# Fitting a minibinder to a bacterial immunity protein

An arginine reaches out from a helix of the target, offering a positive charge beside a stretch of leucine and valine. The target is immunity protein 42 of a polymorphic toxin system from Enterobacterales, and its intended partner is a minibinder of 69 residues.

Target sequence: MINNRTFDESLYPMSWRFNSDDCHLSDEDKKHIVFLSEHESERLWDLVLPFNILMRMNKTDVTIIDKMELDFDDVDESKVFFQSRLSGVSNLFFFWGRRAAALVSTSVVIKSWGDFFYPSDESSIIFVPNTKKIIFSYEEMFFYGELTV

Starting binder: SVEELLRRARVLAAKVKAKLAEEGGSMSDEERARLERLLDNTEDFIDHADDMPPEYLEALAEAQEAMYN

This is the structural model for those sequences.
Amino acid sequence: MINNRTFDESLYPMSWRFNSDDCHLSDEDKKHIVFLSEHESERLWDLVLPFNILMRMNKTDVTIIDKMELDFDDVDESKVFFQSRLSGVSNLFFFWGRRAAALVSTSVVIKSWGDFFYPSDESSIIFVPNTKKIIFSYEEMFFYGELTV
Amino acid sequence: SVEELLRRARVLAAKVKAKLAEEGGSMSDEERARLERLLDNTEDFIDHADDMPPEYLEALAEAQEAMYN
């Protein structure tokens, strides 16, 4: 993946997470994150998700396949949740919300999922582009599911 | 290639337009709205592909095709 976009927080507000000293990704890893504009993010959300915010998801929007509570203090132990469910996926869309998304190499998300999600997170969603599979979190519980639409 | 992605997107847009024209009166409001959003997204893709990174174009095209089915 060739990323021509900057980590400019005025253009891409969620880039602050990756500009932080707390971020565990190298500069080389960060080249695999392509932030979307607010407009691009909204159009992608509206294409693939049948709700306007995660908390408004109906029971009929997603078939939940499984779930797991993950430990943000042990990112390496918990990454197996993503490895097994994202096998064969080269790139994915990561939403922090309807207006904030990125295209990310799957290996980068697996390596450091704790830099993408956060413990109080009620809005983050992974969408796998060639499928209807999603991963989303509510606090530290992570759900793997398939969109019914 | 970008040209192949655009060709596929034009085929998809035509399929969605045909489905809306033939079945739009008999489908649910939810399904019609979904197909209308898909069409709008696919046409925007066709119009603005030159401004998008190639890997993003490929992933977006895959998402469009998945959402048709």

In the starting model, the binder's second helix lies against the target's Arg43, Asp46 and Leu47. Its third helix covers the target's strand residues Phe93, Leu103 and Phe127, along with a loop carrying Pro129 and Asn130.

Every structure here is predicted, and every binding outcome is inferred from those predictions without any measurement. Each round makes one mutation in the running best, which at first is the starting binder.

## Round 1: alanine 59 to threonine

Ala59, on the binder's third helix, rests against the target's Phe93 and Pro129. Here's what threonine does to this binder: it leaves predicted affinity about unchanged, so alanine stays. Thr59 keeps both contacts and adds target Leu103, while binder Ala63 loses target Phe127. Small gains and losses may cancel.

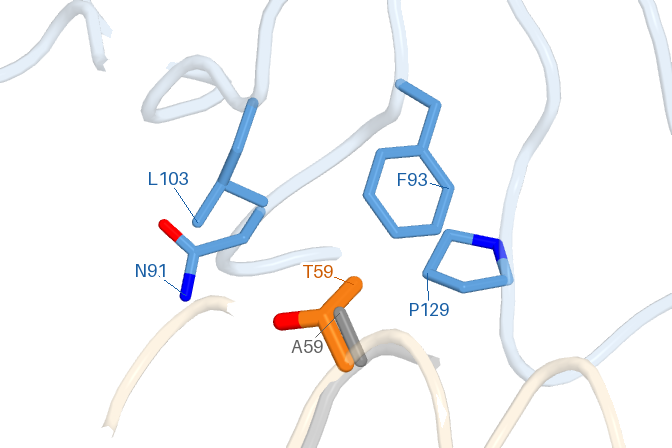
Alanine 59 to threonine, with the old side chain in gray, the new one in orange, and target Asn91, Phe93, Leu103 and Pro129 in blue. In every panel, a dashed line is a polar contact in that particular model; the text follows the consensus of the predictions, so the two can differ.

## Round 2: arginine 34 to threonine

Arg34, on the binder's second helix, only grazes the target's Val149. Threonine is predicted to make a far looser binder, and is dropped. No reliable pose emerges, and so faint an original contact does not explain so large a loss.

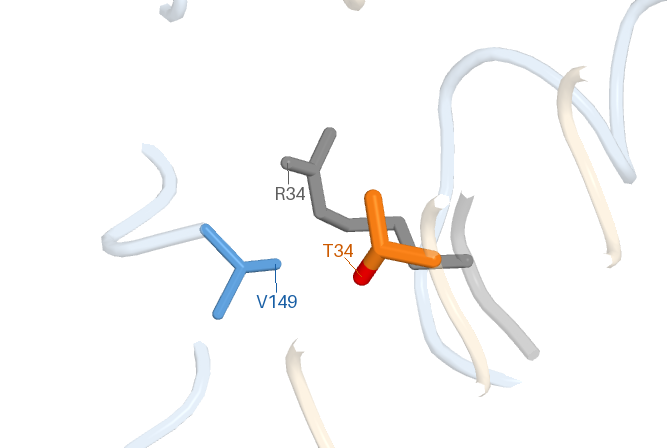
Arginine 34 to threonine, shown with target Val149.

## Round 3: glutamate 62 to glutamine

Glu62, on the binder's third helix, lies against the target's loop at Pro129 and Asn130. Glutamine appears highly beneficial to modelled binding, and this variant becomes the running best.

Gln62 touches the same residues. Elsewhere, binder Arg34 settles against target Val149, and the backbone of binder Asn69 hydrogen-bonds to target Lys132. Glutamine has nearly glutamate's shape without its charge, so it may cost less to withdraw from water and press against this loop.

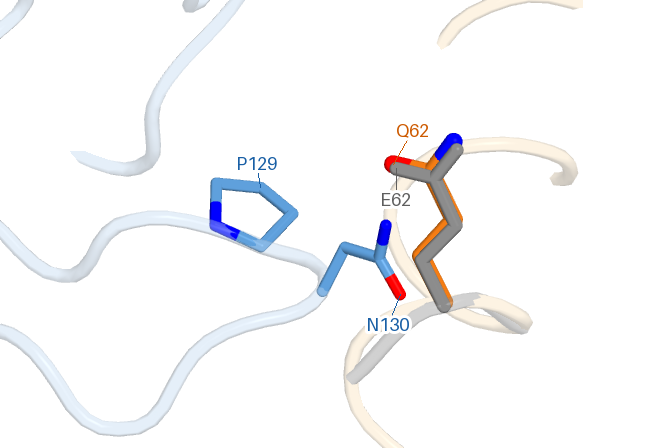
Glutamate 62 to glutamine, beside target Pro129 and Asn130.

## Round 4: leucine 38 to proline

Leu38, on the binder's second helix, makes a hydrophobic contact with the target's Leu47. In silico, the proline variant's affinity falls far below the running best, so leucine stays. The model cannot place the binder with confidence. Proline lacks the backbone hydrogen that a helix relies on, and probably distorts this one.

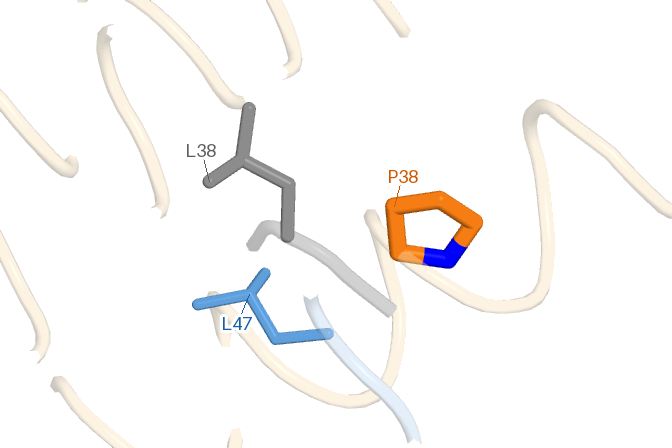
Leucine 38 to proline, shown with target Leu47.

## Round 5: alanine 59 to glutamate

The binder's Ala59 still sits on the target's Phe93 and Pro129. Glutamate is a large predicted loss for binding, and is discarded. No convincing complex forms, plausibly because a longer, charged side chain would be forced against a nonpolar surface.

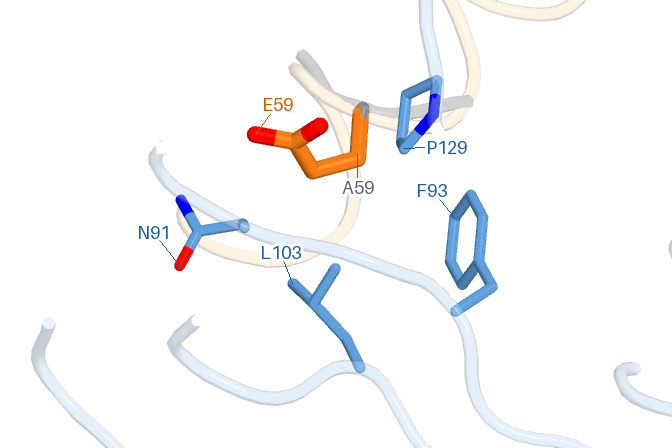
Alanine 59 to glutamate, overlaid on the earlier pose with target Phe93, Leu103 and Pro129.

## Round 6: glutamine 64 to methionine

Gln64, on the binder's third helix, just brushes the target's Leu47. Methionine keeps computed affinity about where it was, and the running best stands. Met64 makes the same glancing contact, which suggests that its extra hydrophobicity has little surface to work on.

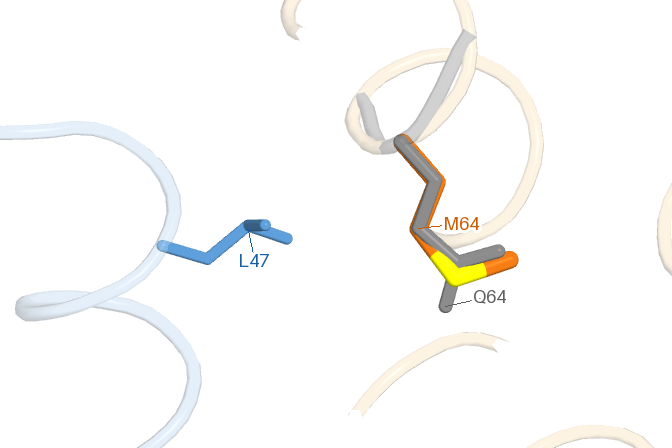
Glutamine 64 to methionine, near target Leu47.

## Round 7: aspartate 44 to isoleucine

Asp44, on the binder's second helix, forms a salt bridge with the target's Arg43. Isoleucine is expected to make a much looser binder, and is rejected. The binder adopts a different pose, with Ile44 against target Met55. Removing a polar partner for the arginine may undermine the original arrangement.

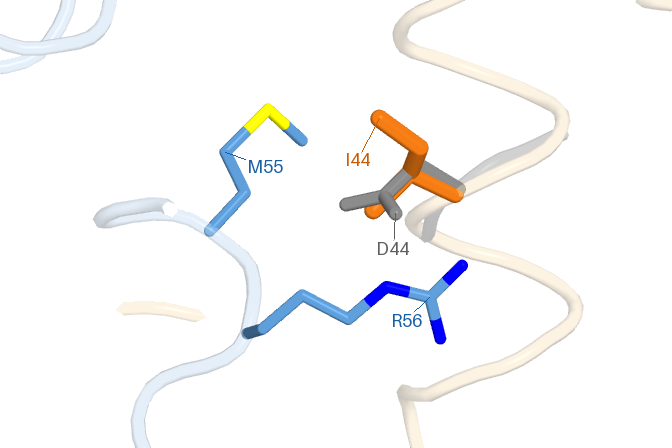
Aspartate 44 to isoleucine, with the old binder overlaid on the variant's pose near target Met55 and Arg56.

## Round 8: glutamate 55 to tyrosine

Glu55, on the binder's third helix, skims the target's Met1, Ile2 and Leu103. Tyrosine appears strongly detrimental to predicted binding, and is not kept.

Tyr55 meets target Val34 and Leu103. Binder Ala59 trades target Pro129 for Leu103, and binder Asp40 loses its salt bridge to target Arg43. The bulky ring may win its own contacts by shifting the rest of the interface.

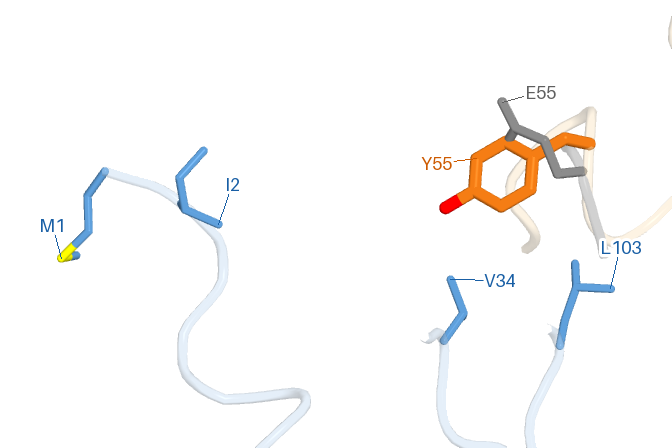
Glutamate 55 to tyrosine, among target Met1, Ile2, Val34 and Leu103.

## Round 9: alanine 59 to serine

Serine adds a hydroxyl to the binder's Ala59, which faces the target's Phe93 and Pro129. In silico, affinity is on par with the running best, which keeps its alanine. Ser59 holds both contacts, although binder Ala63 and Asn69 lose their links to target Phe127 and Lys132, respectively. The position seems to accept some polarity if the residue is small and uncharged.

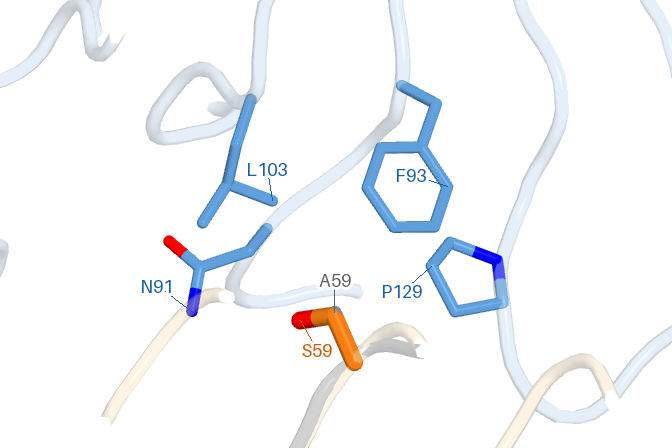
Alanine 59 to serine, with target Asn91, Phe93, Leu103 and Pro129.

## Round 10: proline 53 to leucine

Pro53, in the loop before the binder's third helix, leans on the target's Arg5. Leucine is a heavy loss for computed binding, so proline remains. The variant has no trustworthy pose. Proline's rigid ring may shape the turn that positions the following helix.

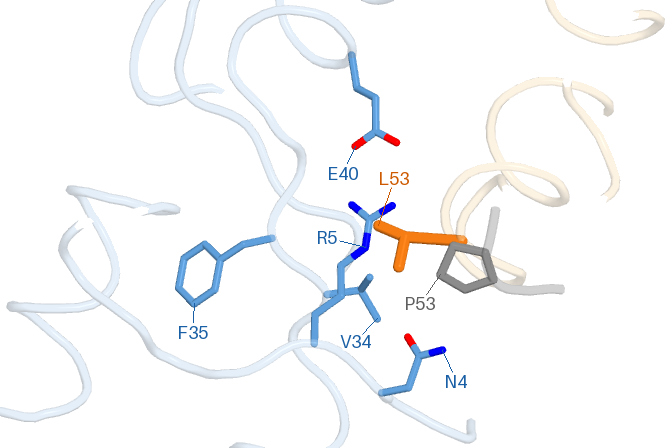
Proline 53 to leucine, overlaid on the earlier pose with target Asn4, Arg5, Val34, Phe35 and Glu40.

## Round 11: alanine 63 to lysine

Ala63, on the binder's third helix, sits against the target's Phe127. Here's what lysine does: it sharply lowers predicted affinity, and is set aside. The binder docks differently, with Lys63 touching target Tyr138 and forming a salt bridge to target Glu139. A long, charged side chain probably cannot fit the original hydrophobic site.

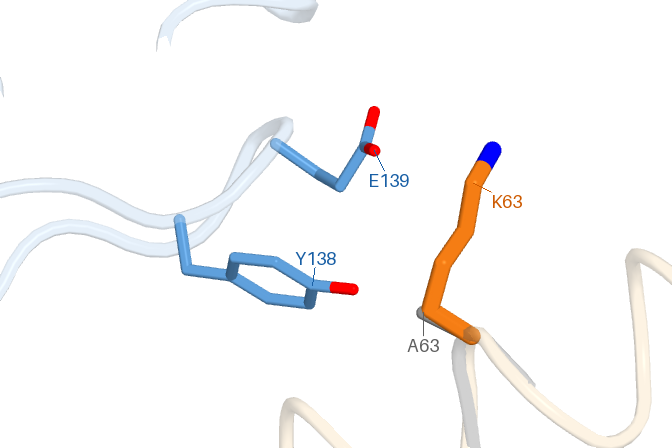
Alanine 63 to lysine, with the old binder overlaid on the variant's pose near target Tyr138 and Glu139.

## Round 12: arginine 37 to glutamate

Arg37, on the binder's second helix, hydrogen-bonds to the backbone of the target's Asp46. In the model, glutamate makes a far looser binder, so arginine stays. No dependable pose is found. Glutamate's side chain cannot donate that hydrogen bond, and its charge may repel the aspartate.

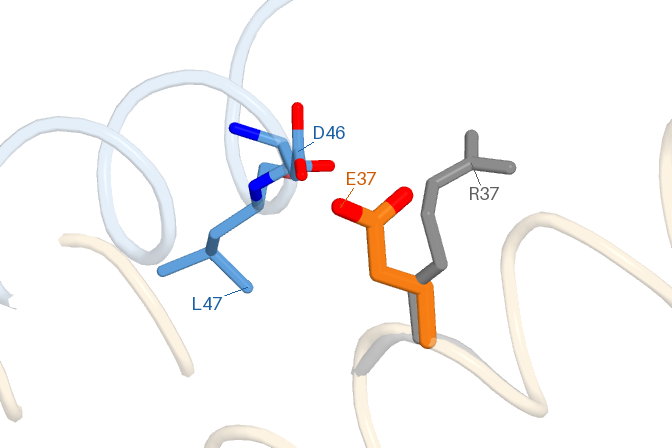
Arginine 37 to glutamate, overlaid on the earlier pose with target Asp46 and Leu47.

## Round 13: leucine 38 to tyrosine

This mutation puts an aromatic ring where the binder's Leu38 meets the target's Leu47. It appears very harmful to modelled binding, and is dropped. Tyr38 still touches that leucine, but binder Met67 no longer does, and binder Asp40 loses its salt bridge to target Arg43. The ring may crowd a spot that both binder helices share.

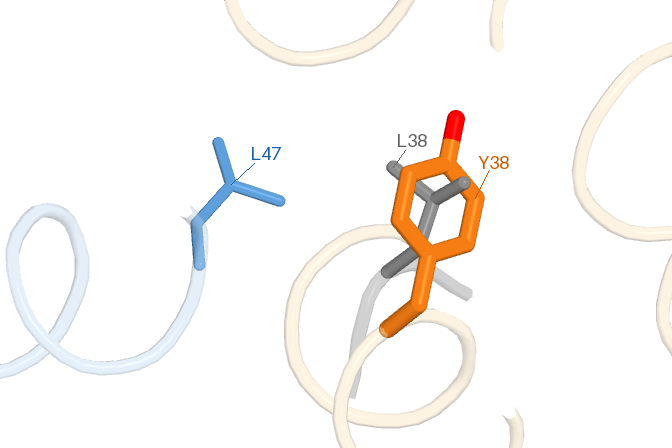
Leucine 38 to tyrosine, beside target Leu47.

## Round 14: alanine 66 to serine

Ala66, late in the binder's third helix, touches the target's Asn130 and Thr131. In silico, the serine variant's affinity declines relative to the running best, so alanine remains. Ser66 keeps both contacts and adds a hydrogen bond to the backbone of target Thr131. That bond may not repay the cost of stripping water from the hydroxyl.

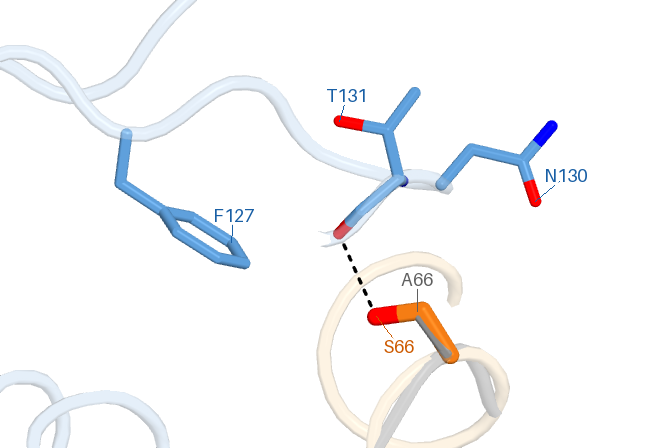
Alanine 66 to serine, with target Phe127, Asn130 and Thr131.

## Round 15: tyrosine 56 to arginine

Tyr56, on the binder's third helix, nestles against the target's Leu36 and Phe93. Arginine is a major predicted loss for binding, and is rejected. The binder's placement becomes uncertain, probably because a flexible, charged chain is a poor substitute for an aromatic ring on this hydrophobic patch.

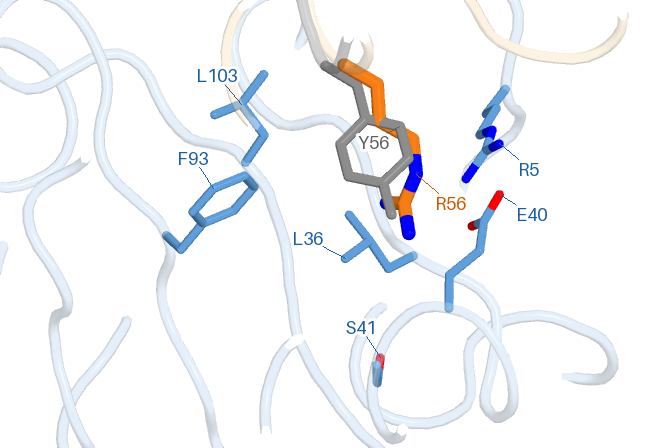
Tyrosine 56 to arginine, overlaid on the earlier pose with target Leu36, Glu40, Phe93 and Leu103.

## Round 16: glutamate 55 to isoleucine

The binder's Glu55 still makes only light contact with the target's Met1, Ile2 and Leu103. Isoleucine raises predicted affinity, and joins Gln62 in the running best.

Ile55 fits against target Asn91 and Leu103. Binder Tyr56 gains a hydrogen bond to target Glu40, although binder Asp44 now sits near that same negative charge. A compact hydrophobic residue seems to suit this spot better than glutamate or tyrosine. Binder Asp40 loses its salt bridge here too, so that loss alone is unlikely to explain round 8.

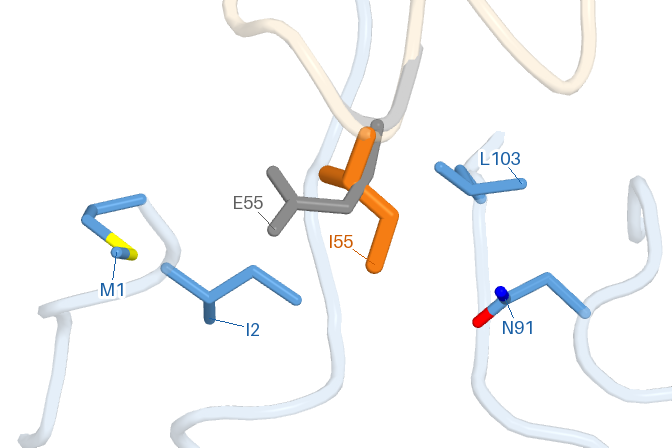
Glutamate 55 to isoleucine, among target Met1, Ile2, Asn91 and Leu103.

## Round 17: glutamine 62 to threonine

The binder's Gln62 rests on the target's Pro129 and Asn130. Threonine is predicted to make the binder neither tighter nor looser, so glutamine stays. Thr62 keeps both contacts, with small rearrangements nearby. Two differently shaped neutral residues fare alike, supporting the idea that glutamate's charge is its drawback here.

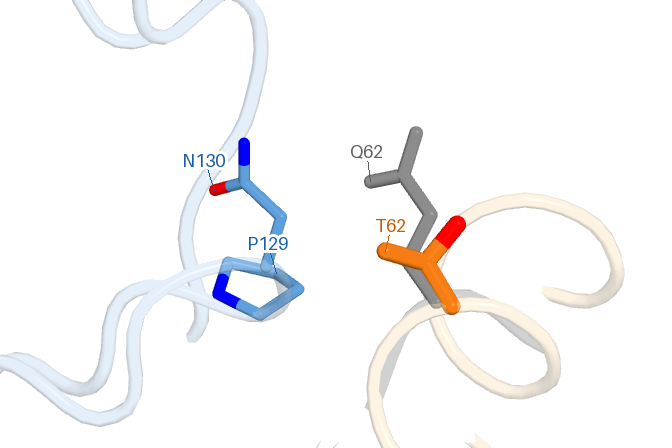
Glutamine 62 to threonine, beside target Pro129 and Asn130.

## Round 18: alanine 63 to glycine

The binder's Ala63 now lightly touches the target's Leu47, Val48, Phe93, Phe127, Pro129 and Asn130. Glycine appears severely detrimental to computed binding, and is discarded. The prediction settles on no clear pose. Removing the methyl group may leave a gap and weaken the helix, and with lysine also faring badly, the position seems to call for something alanine-sized.

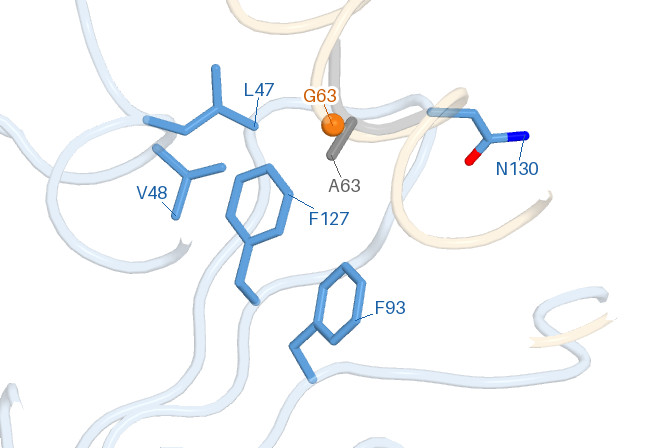
Alanine 63 to glycine, overlaid on the earlier pose with target Leu47, Val48, Phe93, Phe127 and Asn130.

## Round 19: aspartate 44 to serine

The binder's Asp44 pairs with the target's Arg43 but also lies near the target's negatively charged Glu40. In silico, the serine variant's affinity about matches the running best, so aspartate stays.

Ser44 hydrogen-bonds to the arginine, and binder Ala63 gains a backbone-to-backbone hydrogen bond with target Pro129. Relief from repulsion may offset the lost salt bridge. Unlike isoleucine, serine still gives the arginine a polar partner.

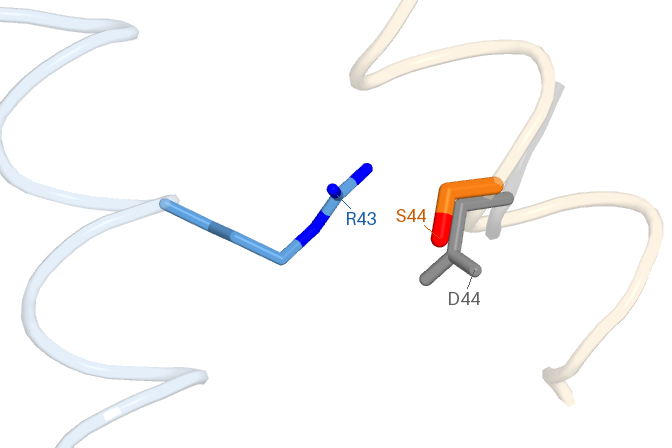
Aspartate 44 to serine, beside target Arg43.

## The overall best design

The best design carries glutamate 62 to glutamine and glutamate 55 to isoleucine. It has a confidently modelled interface and is predicted to bind far better than the starting binder.

Final binder: SVEELLRRARVLAAKVKAKLAEEGGSMSDEERARLERLLDNTEDFIDHADDMPPIYLEALAQAQEAMYN

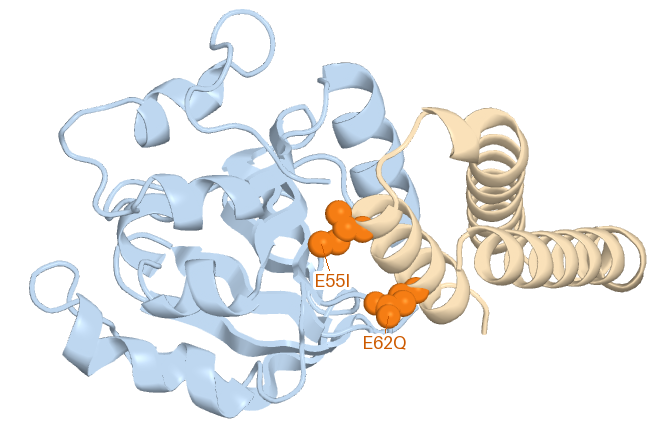
The final complex, with the target in pale blue, the binder in pale orange, and side chains that differ from the start as orange spheres.

## What this target wants from a binder

Along the target's helix, the predictions favor Arg37 on the binder to hydrogen-bond with the backbone of target Asp46, and Leu38 to meet target Leu47. Binder position 44 does best as a polar partner for target Arg43, with aspartate and serine serving about equally.

Over the target's strands, they favor hydrophobic binder residues of suitable size: a compact isoleucine at 55, aromatic tyrosine at 56, a small uncharged residue at 59 and alanine at 63. Beside the target's Pro129 to Thr131 loop, they prefer a neutral residue at binder position 62 and alanine over serine at 66. The binder's Arg34 and Pro53 also look worth keeping, despite their modest contacts.

The predictions disfavor charge at binder positions 56, 59 and 63, glutamate at 37, tyrosine's bulk at 38 or 55, and helix breakers such as proline at 38 or glycine at 63. An added hydrogen bond or salt bridge does not by itself improve predicted binding, so each new contact should be weighed against its effect on the whole interface.